# Fitting a nanobody to a bacterial fatty acid metabolism regulator

This site on the bacterial fatty acid metabolism regulator protein poses a problem of mixed chemistry. Its helices and loops offer a few leucines, alanines and a tyrosine among many polar and charged side chains, so a binder has to cover the nonpolar surface while compensating for the water it strips from everything else.

Target sequence: MARPKSEEKRNTLLSVATKVFARNGLTASTSSITTEAGMAAGTLFIYFKGKDELLNALYVEIKKDLAEAMLRDYRDNSSAEEAMKHVWNNYIDWGIQNPDSLAVLHKLKVWEGLKPEIPEETAKRLCQLQTLTETAIAGGALKDIPYEFMLALFSAQTETVMQFIKQDPDKAELYKERGFELFWTGVNKTDRQHTN

Starting nanobody (VHH): QVQLQESGGGLVQAGGSLRLSCAASGTTISIYAMGWYRQAPGKERELVAGITPEGLKLYADSVKSRFTISRDNAKNTVYLQMNSLKPEDTAVYYCAALEPGRSKYDYWGQGTQVTVSS

Computed backbone of the complex, before any changes:
């Protein structure tokens, strides 16, 4: 459906807010956002009841964008390793292309006011990745590690790879490949015969 | 209460094909990730194939390109097409349903025997 003109202004505010919060932290004022967006000072409150609502809406938009990126071009004939490598590469590419979104996402995750109301479509997209991971764990392809802990390890290691790529872009494929090899060795469930 | 019923198992010669079906009752499976598992005597149960509610698929390396999982949500049924069967595919095959947000399968079928003769 065609997007209303008011939706375009809302998206502009979210985009500018991403830049402002990445640069100045979550304490940045709403007036600095409207000023940078080229809008009147009260315009933000047409779309958001206050800063907390803005921050929660921003979290939802970043998560939606990330969810669409991580599974883009997923191949149906994948093993658990191939699926994880696909997600690994896509997340790294997204983080390199969206450094402000990544920085803001990290600030929001530890913010005490985070109470997102995630739309059903977005929740389904976010759940696909978790469901795929849980299927792999339950199926014995991955070590029995709590999902949230595995996600934290994945995030830390991919973001380390992103940092190295930013400093040395010519070696991007090397860092992605070697980083994945180390991660996968740590989380995959190696078949072992055991004796009781 | 959710019930899963497998069918389509049997005896088949190596190189042959079978198609397993898993009919669900008591709930719609549209929101569940579904899986086919197998267990040979003396071995641990292992994932053969999984499919998410949106149709993303995973396979064990040993069956990749030979087996195909699919779902028909209108019929509340999941399938496993098994081609180029080998004696090591001999096992009891189970259908399972994974509730969203869980990492442990909540519902299991009774199993159907697949025997591949050399």
């Amino acid at each position: 459906m065609a997007r209303p003109k008011s939706e375009e202004k809302r998206n502009t505010l979210l985009s500018v807010a991403t830049k402002v919060f990445a640069r100045n932290g979550l304490t940045a004022s709403t007036s600095s956002i409207t000023t940078e967006a080229g809008m009147a000072a009260g315009t933000l409150f047409i779309y958001f009841k206050g800063k907390d609502e803005l921050l929660n809406a921003l979290y939802v938009e970043i998560k939606k964008d990330l969810a669409e990126a991580m599974l883009r071009d997923y191949r149906d004939n994948s093993s658990a390793e191939e699926a994880m490598k696909h997600v690994w590469n896509n997340y790294i590419d997204w983080g390199i292309q969206n450094p402000d979104s990544l920085a803001v996402l990290h600030k929001l995750k530890v913010w005490e006011g985070l109470k997102p109301e995630i739309p059903e479509e977005t929740a389904k997209r976010l759940c696909q990745l978790q469901t795929l991971t849980e299927t792999a764990i339950a199926g014995g392809a991955l070590k029995d590690i709590p999902y949230e802990f595995m996600l934290a390890l994945f995030s830390a290691q991919t973001e380390t790879v992103m940092q190295f790529i930013k400093q040395d872009p010519d070696k991007a494929e090397l860092y992605k490949e070697r980083g994945f090899e180390l991660f996968w060795t740590g989380v995959n469930k190696t078949d072992r015969q055991h004796t009781n | 209460q959710v019930q899963l019923q497998e069918s389509g198992g049997g005896l088949v010669q190596a190189g042959g094909s079978l198609r397993l079906s898993c009919a669900a009752s008591g709930t719609t499976i549209s929101i569940y990730a579904m899986g086919w598992y197998r267990q040979a005597p003396g071995k641990e149960r292992e994932l053969v194939a999984g499919i998410t509610p949106e149709g993303l698929k995973l396979y064990a390396d040993s069956v990749k390109s030979r087996f195909t999982i699919s779902r028909d949500n209108a019929k509340n049924t999941v399938y496993l097409q098994m081609n180029s069967l080998k004696p090591e595919d001999t096992a009891v095959y189970y259908c399972a349903a994974l509730e969203p947000g869980r990492s442990k399968y909540d519902y299991w079928g009774q199993g159907t025997q697949v025997t591949v003769s050399s």

Every structure and binding outcome here is a prediction, with no experimental measurement behind it. Residues are numbered sequentially along each chain, without an antibody numbering scheme. Each round mutates the baseline, meaning the best design so far, and is compared with it.

## The CDR2 strand and the target loop

Round 1 makes K57N/L58Y. The binder's Lys57 lies against target Asp76 and forms a backbone hydrogen bond with Tyr74, while its neighbour Leu58 rests on target Leu132 and Thr135. Introduced into the binder, the pair gives a predicted affinity that is severely compromised. The variant cannot be placed reliably on the target. Tyrosine may be too bulky for the leucine's spot, but the two mutations cannot be separated.

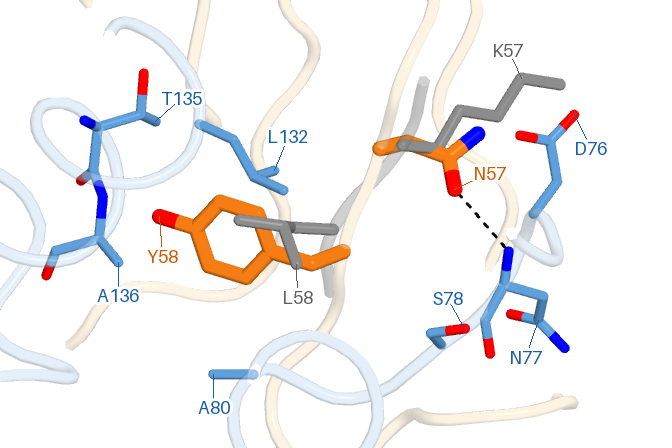
K57N/L58Y near target Asp76, Leu132 and Thr135, with old side chains gray, new ones orange and target residues blue. Throughout, dashed lines are the polar contacts of just the one model drawn; the text goes by what most predictions agree on, which may be fewer bonds.

Round 2 makes L58A/L98V, changing the same leucine along with CDR3's Leu98, which leans on target Glu134. The change seems to hurt modelled binding badly, and no dependable docking emerges. Alanine would leave target Leu132 and Thr135 less covered. Together with round 1, this suggests that position 58 suits a medium-sized side chain, though neither round isolates it.

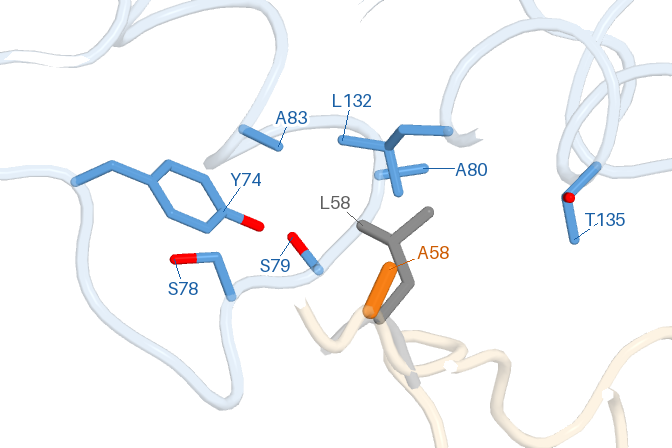
L58A among target residues including Tyr74, Leu132 and Thr135.

Round 3 makes K57E/Y59E. Like Lys57, the binder's Tyr59 follows the target loop, touching Asn77 and pairing its backbone with that of Ser78. With these mutations, predicted binding weakens sharply. The binding geometry becomes uncertain, but one plausible cause is repulsion between the new glutamates and target Asp76. The starting design remains the baseline.

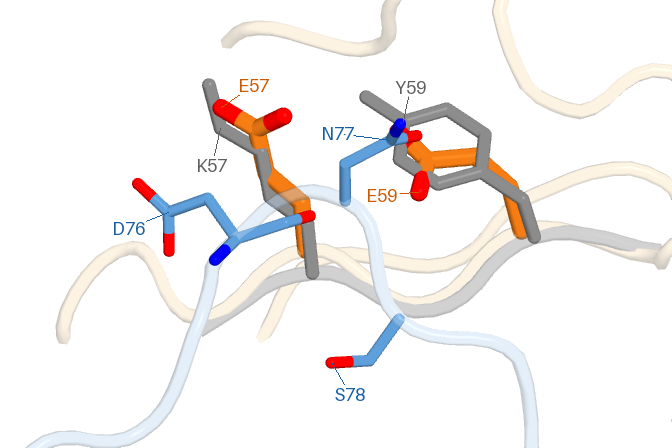
K57E/Y59E laid onto the baseline's pose, beside target Asp76, Asn77 and Ser78.

## The CDR loops along the target helix

Round 4 makes P53S/L98I. The binder's Pro53 only grazes target Thr131, and Leu98 sits against target Glu134. When you put both mutations into the binder, computed affinity roughly holds, and the baseline stays. Ser53 has no lasting contact, while Ile98 brushes target Glu134 and Thr135. Neither original side chain appears essential.

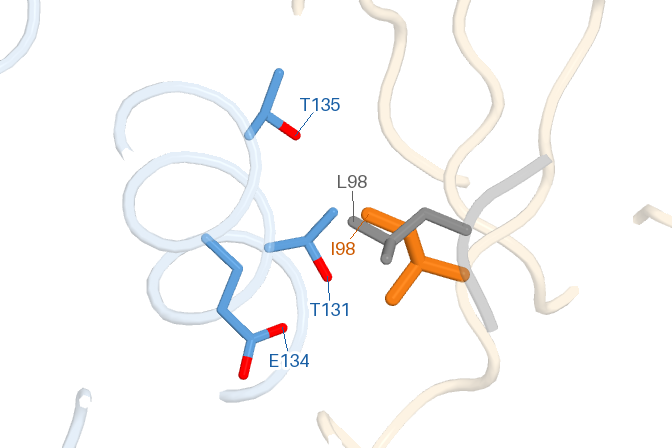
L98I beside target Thr131, Glu134 and Thr135.

Round 5 makes E54G/L98R, replacing the binder's Glu54, which lies on target Gln128, and again the leucine next to Glu134. The pair gives a lower predicted affinity and is dropped. Arg98 looks well connected, with a salt bridge to target Glu134 and hydrogen bonds to Thr135 and the Thr131 backbone, but Gly54 hardly reaches Gln128. Lost packing and a looser CDR2 may outweigh the new polar bonds, which must also pay for displacing water.

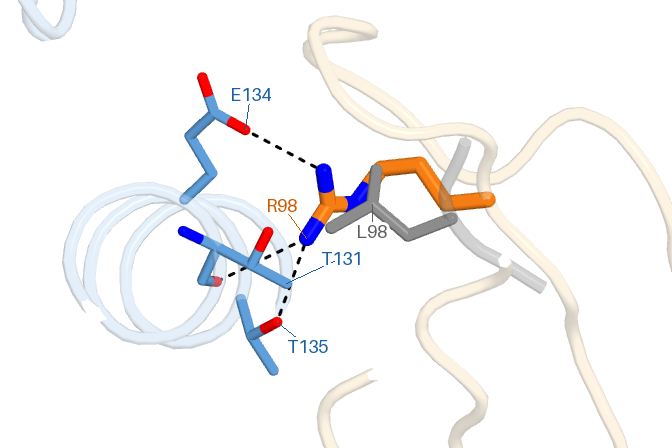
L98R beside target Thr131, Glu134 and Thr135.

Round 6 makes Y105S in CDR3, where the tyrosine rests on target Ala138. The change seems to help predicted binding greatly, and it enters the baseline. Ser105 makes no persistent target contact, and the binder's Leu58 loses its packing against target Leu132, so the contacts do not explain the gain. Possibly the large ring hinders the way the rest of the nanobody settles.

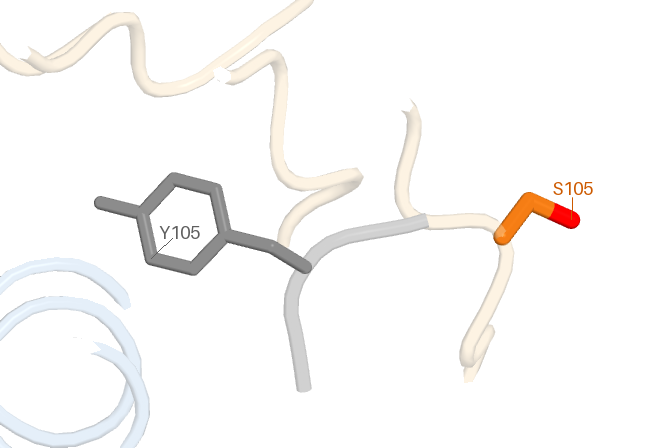
Y105S with the old binder laid onto the new pose and no target residue near enough to draw.

Round 7 makes A33V/G50K. Ala33 in CDR1 lightly touches target Thr131 and Thr135, and Gly50 in CDR2 just reaches Thr135. With this pair, modelled binding weakens drastically, and the baseline is kept. No trustworthy complex results. Both small residues face the target helix, so larger ones probably crowd it, and lysine may also bury a charge.

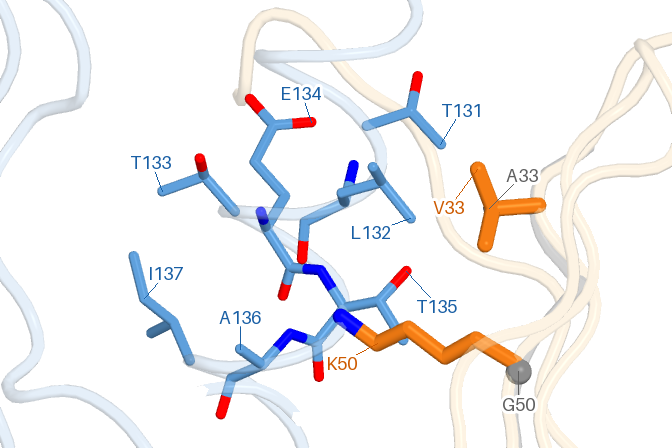
A33V/G50K laid onto the baseline's pose, against the target stretch from Thr131 to Ile137.

Round 8 makes L98F/E99K. In this baseline, the binder's Leu98 skims target Glu134, Thr135 and Ala138, and its Glu99 skims Glu134. When you put these mutations in, expected affinity falls steeply, and the pair is discarded. Phe98 settles on target Ala138, while Lys99 finds no stable partner.

Contacts also shift elsewhere. The binder's Ala33 takes over from Thr52 in packing against target Thr131, Thr52 hydrogen-bonds to target Gln128, and framework Tyr37 bonds to the target's Thr135 backbone. The ring may be nudging the nanobody into a poorer fit despite these additions.

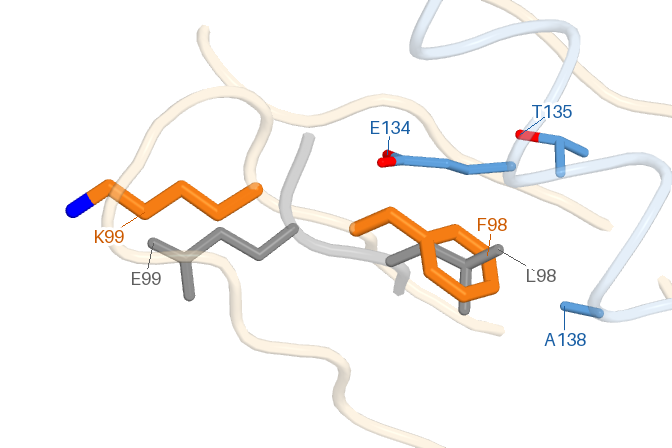
L98F/E99K near target Glu134, Thr135 and Ala138.

Round 9 makes E54H/E99H, replacing the binder glutamates that lie on target Gln128 and brush target Glu134, respectively. Introduced together, the histidines give a computed affinity that is compromised, and neither is kept. His54 touches target Lys124 as well as Gln128, and His99 stays marginal. Losing negative charge near Lys124 could matter, as could the shape of a ring there, but the contacts give no clear cause.

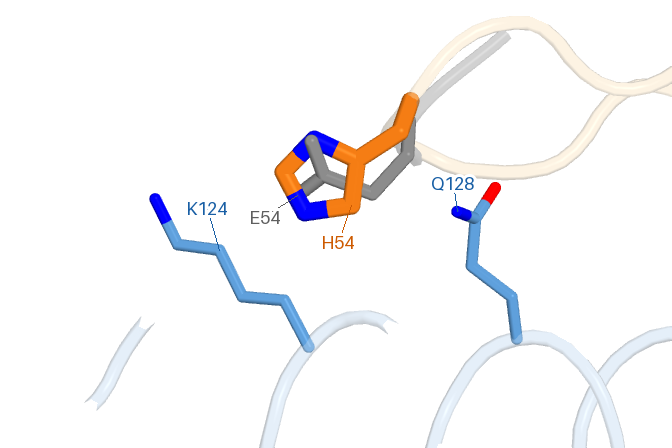
E54H beside target Lys124 and Gln128.

## CDR2 between the target loop and helix

Round 10 makes K57N/L98P. The binder's Lys57 now has backbone hydrogen bonds to target Tyr74 and Asp76 and lies against the latter, while Leu98 is in light contact with the helix. The change seems to hurt predicted binding severely, leaving the baseline unchanged. The variant has no credible placement. Proline could distort CDR3, although K57N, shared with round 1, is also a suspect.

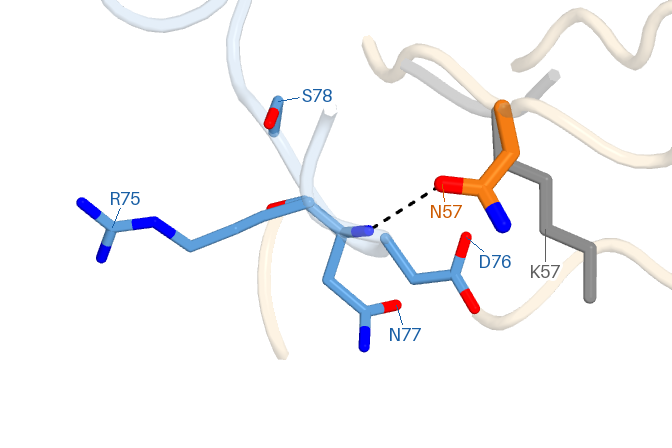
K57N along the target loop from Arg75 to Ser78.

Round 11 makes L56G/Y59H. The binder's Leu56 nestles among target Leu71, Tyr74, Gln128 and Leu132, while Tyr59 contacts target Asp76 and Asn77 and bonds to the Ser78 backbone. With this pair, computed binding weakens greatly, and the variant is set aside.

His59 keeps the Asn77 contact and the backbone bond, but Gly56 retains only glancing contacts. The binder's Glu44 also loses a salt bridge to target Lys189. New contacts from binder Glu54, Leu98 and Ser103 to target Cys127, Glu134 and Asp144, respectively, do not compensate. Emptying the largely hydrophobic patch under position 56 is the likeliest cost.

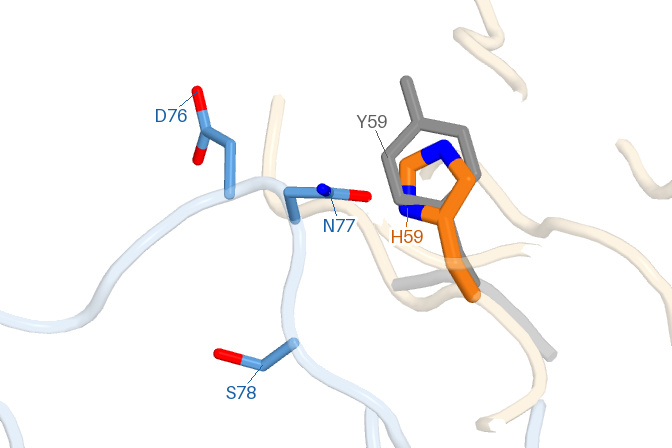
Y59H beside target Asp76, Asn77 and Ser78.

Round 12 makes P53E/E54L, where the binder's proline grazes target Thr131 and its glutamate lies on target Gln128. When you put the pair into the binder, predicted affinity rises, and both mutations join Y105S in the baseline. Glu53 hydrogen-bonds to target Gln128 and Thr131, Leu54 lies against target Lys124 and Gln128, and the binder's Thr52 gains a hydrogen bond to Gln128. The arrangement plausibly gives polar groups partners while covering the carbon stems of long side chains. Neither mutation can be credited alone.

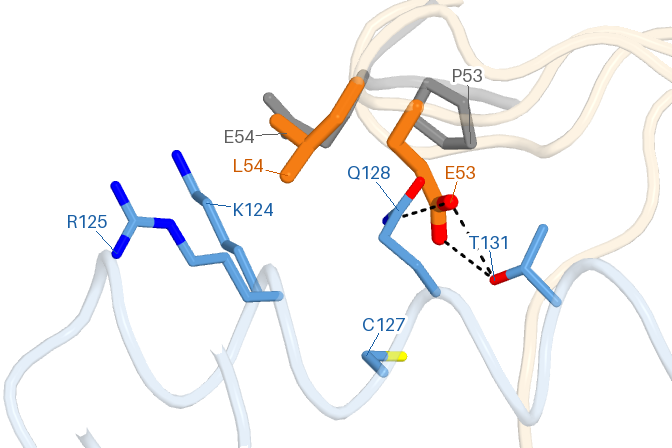
P53E/E54L near target Lys124, Arg125, Gln128 and Thr131.

Round 13 makes L56F/E99K. The binder's Leu56 contacts target Leu71, Tyr74 and Gln128, and Glu99 is at the edge of target Glu134. Introduced into the binder, the pair gives a modelled affinity that is improved, and both are carried forward. Phe56 meets the same residues as the leucine, and Lys99 only brushes Glu134. A larger aromatic surface may fill the patch better, and the charge reversal may ease repulsion from Glu134. E99K also appears in the predicted loss of round 8, so its own effect is unresolved.

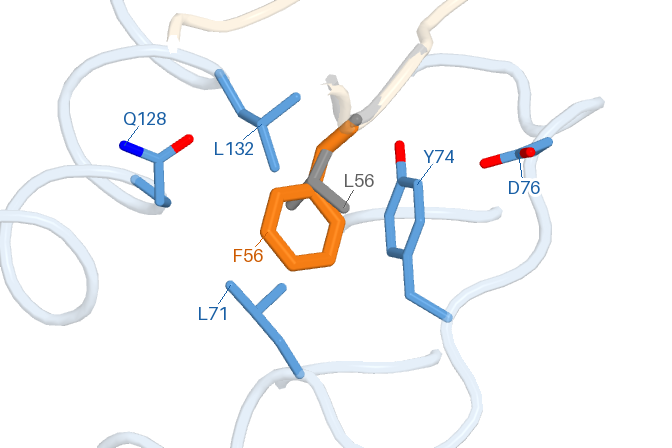
L56F among target residues including Leu71, Tyr74, Gln128 and Leu132.

Round 14 makes L54Y. The binder's Leu54 now lies across target Lys124, Arg125 and Gln128, with a backbone hydrogen bond to Gln128. The change seems to hurt computed binding greatly, so leucine stays. Tyr54 still touches Lys124 and Gln128 but loses both Arg125 and the hydrogen bond. A rigid ring probably cannot sit as closely against this part of the helix.

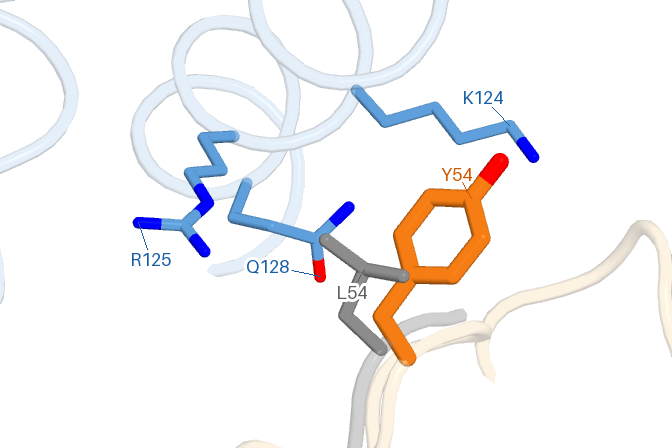
L54Y beside target Lys124, Arg125 and Gln128.

Round 15 makes K57L, at the binder lysine that lies on target Asp76 and has a backbone hydrogen bond to Tyr74. With K57L, predicted binding holds about steady, and the baseline keeps lysine. Leucine preserves both contacts, suggesting that the backbone matters more here than the positive charge. Loss of that charge alone is therefore unlikely to explain rounds 1, 3 and 10.

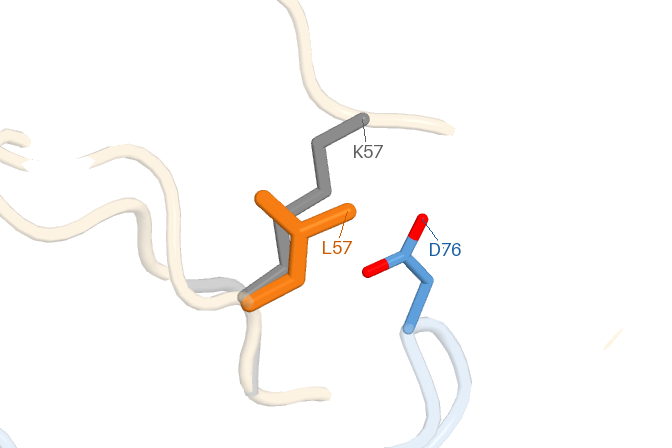
K57L beside target Asp76.

Round 16 makes L54F, again replacing the leucine that spans target Lys124, Arg125 and Gln128. When you put it into the binder, expected affinity falls sharply, and the mutation is dropped. Like tyrosine, Phe54 keeps Lys124 and Gln128 but gives up Arg125 and the backbone hydrogen bond. This points to the ring itself, rather than tyrosine's hydroxyl, as the problem.

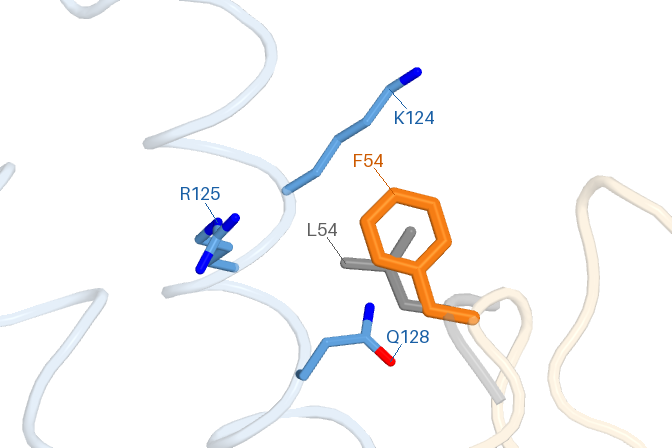
L54F beside target Lys124, Arg125 and Gln128.

## The whole interface

The best design comes from round 13. It carries P53E/E54L/L56F/E99K/Y105S and is predicted to bind far better than the start, with a confidently modelled interface.

Final sequence: QVQLQESGGGLVQAGGSLRLSCAASGTTISIYAMGWYRQAPGKERELVAGITELGFKLYADSVKSRFTISRDNAKNTVYLQMNSLKPEDTAVYYCAALKPGRSKSDYWGQGTQVTVSS

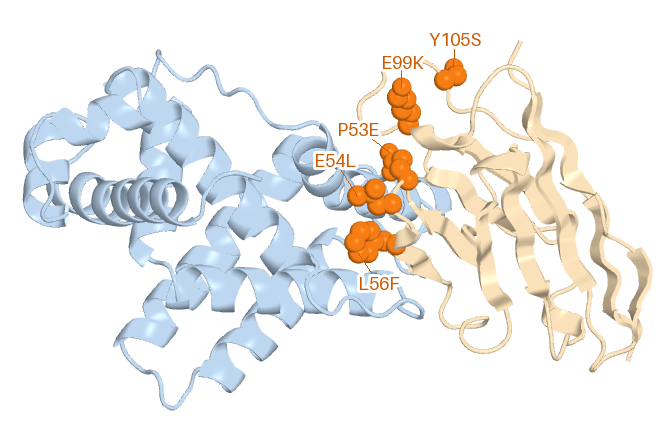
The final complex, with the target pale blue, the binder pale orange and the side chains that differ from the start shown as orange spheres.

The predictions favor an interface carried by CDR2. Against the target helix, they favor hydrogen-bonding side chains at binder positions 52 and 53 to engage Gln128, and leucine at 54 to lie across Lys124, Arg125 and Gln128. Position 56 suits a large hydrophobic residue over target Leu71 and Tyr74, and position 58 a leucine over Leu132 and Thr135. Positions 57 and 59 hold the target loop through backbone hydrogen bonds, with lysine or leucine acceptable at 57 and tyrosine retained at 59.

Around this core, framework Tyr37 and Leu47 cover the helix end near target Gly139, and framework Lys64 forms a salt bridge with target Glu82, although the binder's Asp61 puts a like charge near that glutamate. In CDR3, Pro100 and Gly101 meet target Thr131 and Glu134, and serine is strongly favored over tyrosine at 105.

The predictions argue most clearly against aromatic rings at 54. On the weaker evidence of paired mutations, they also disfavor glycine at 54 or 56, resizing Leu58, enlarging Ala33 and Gly50, acids at 57 and 59, asparagine at 57, and phenylalanine or proline at 98.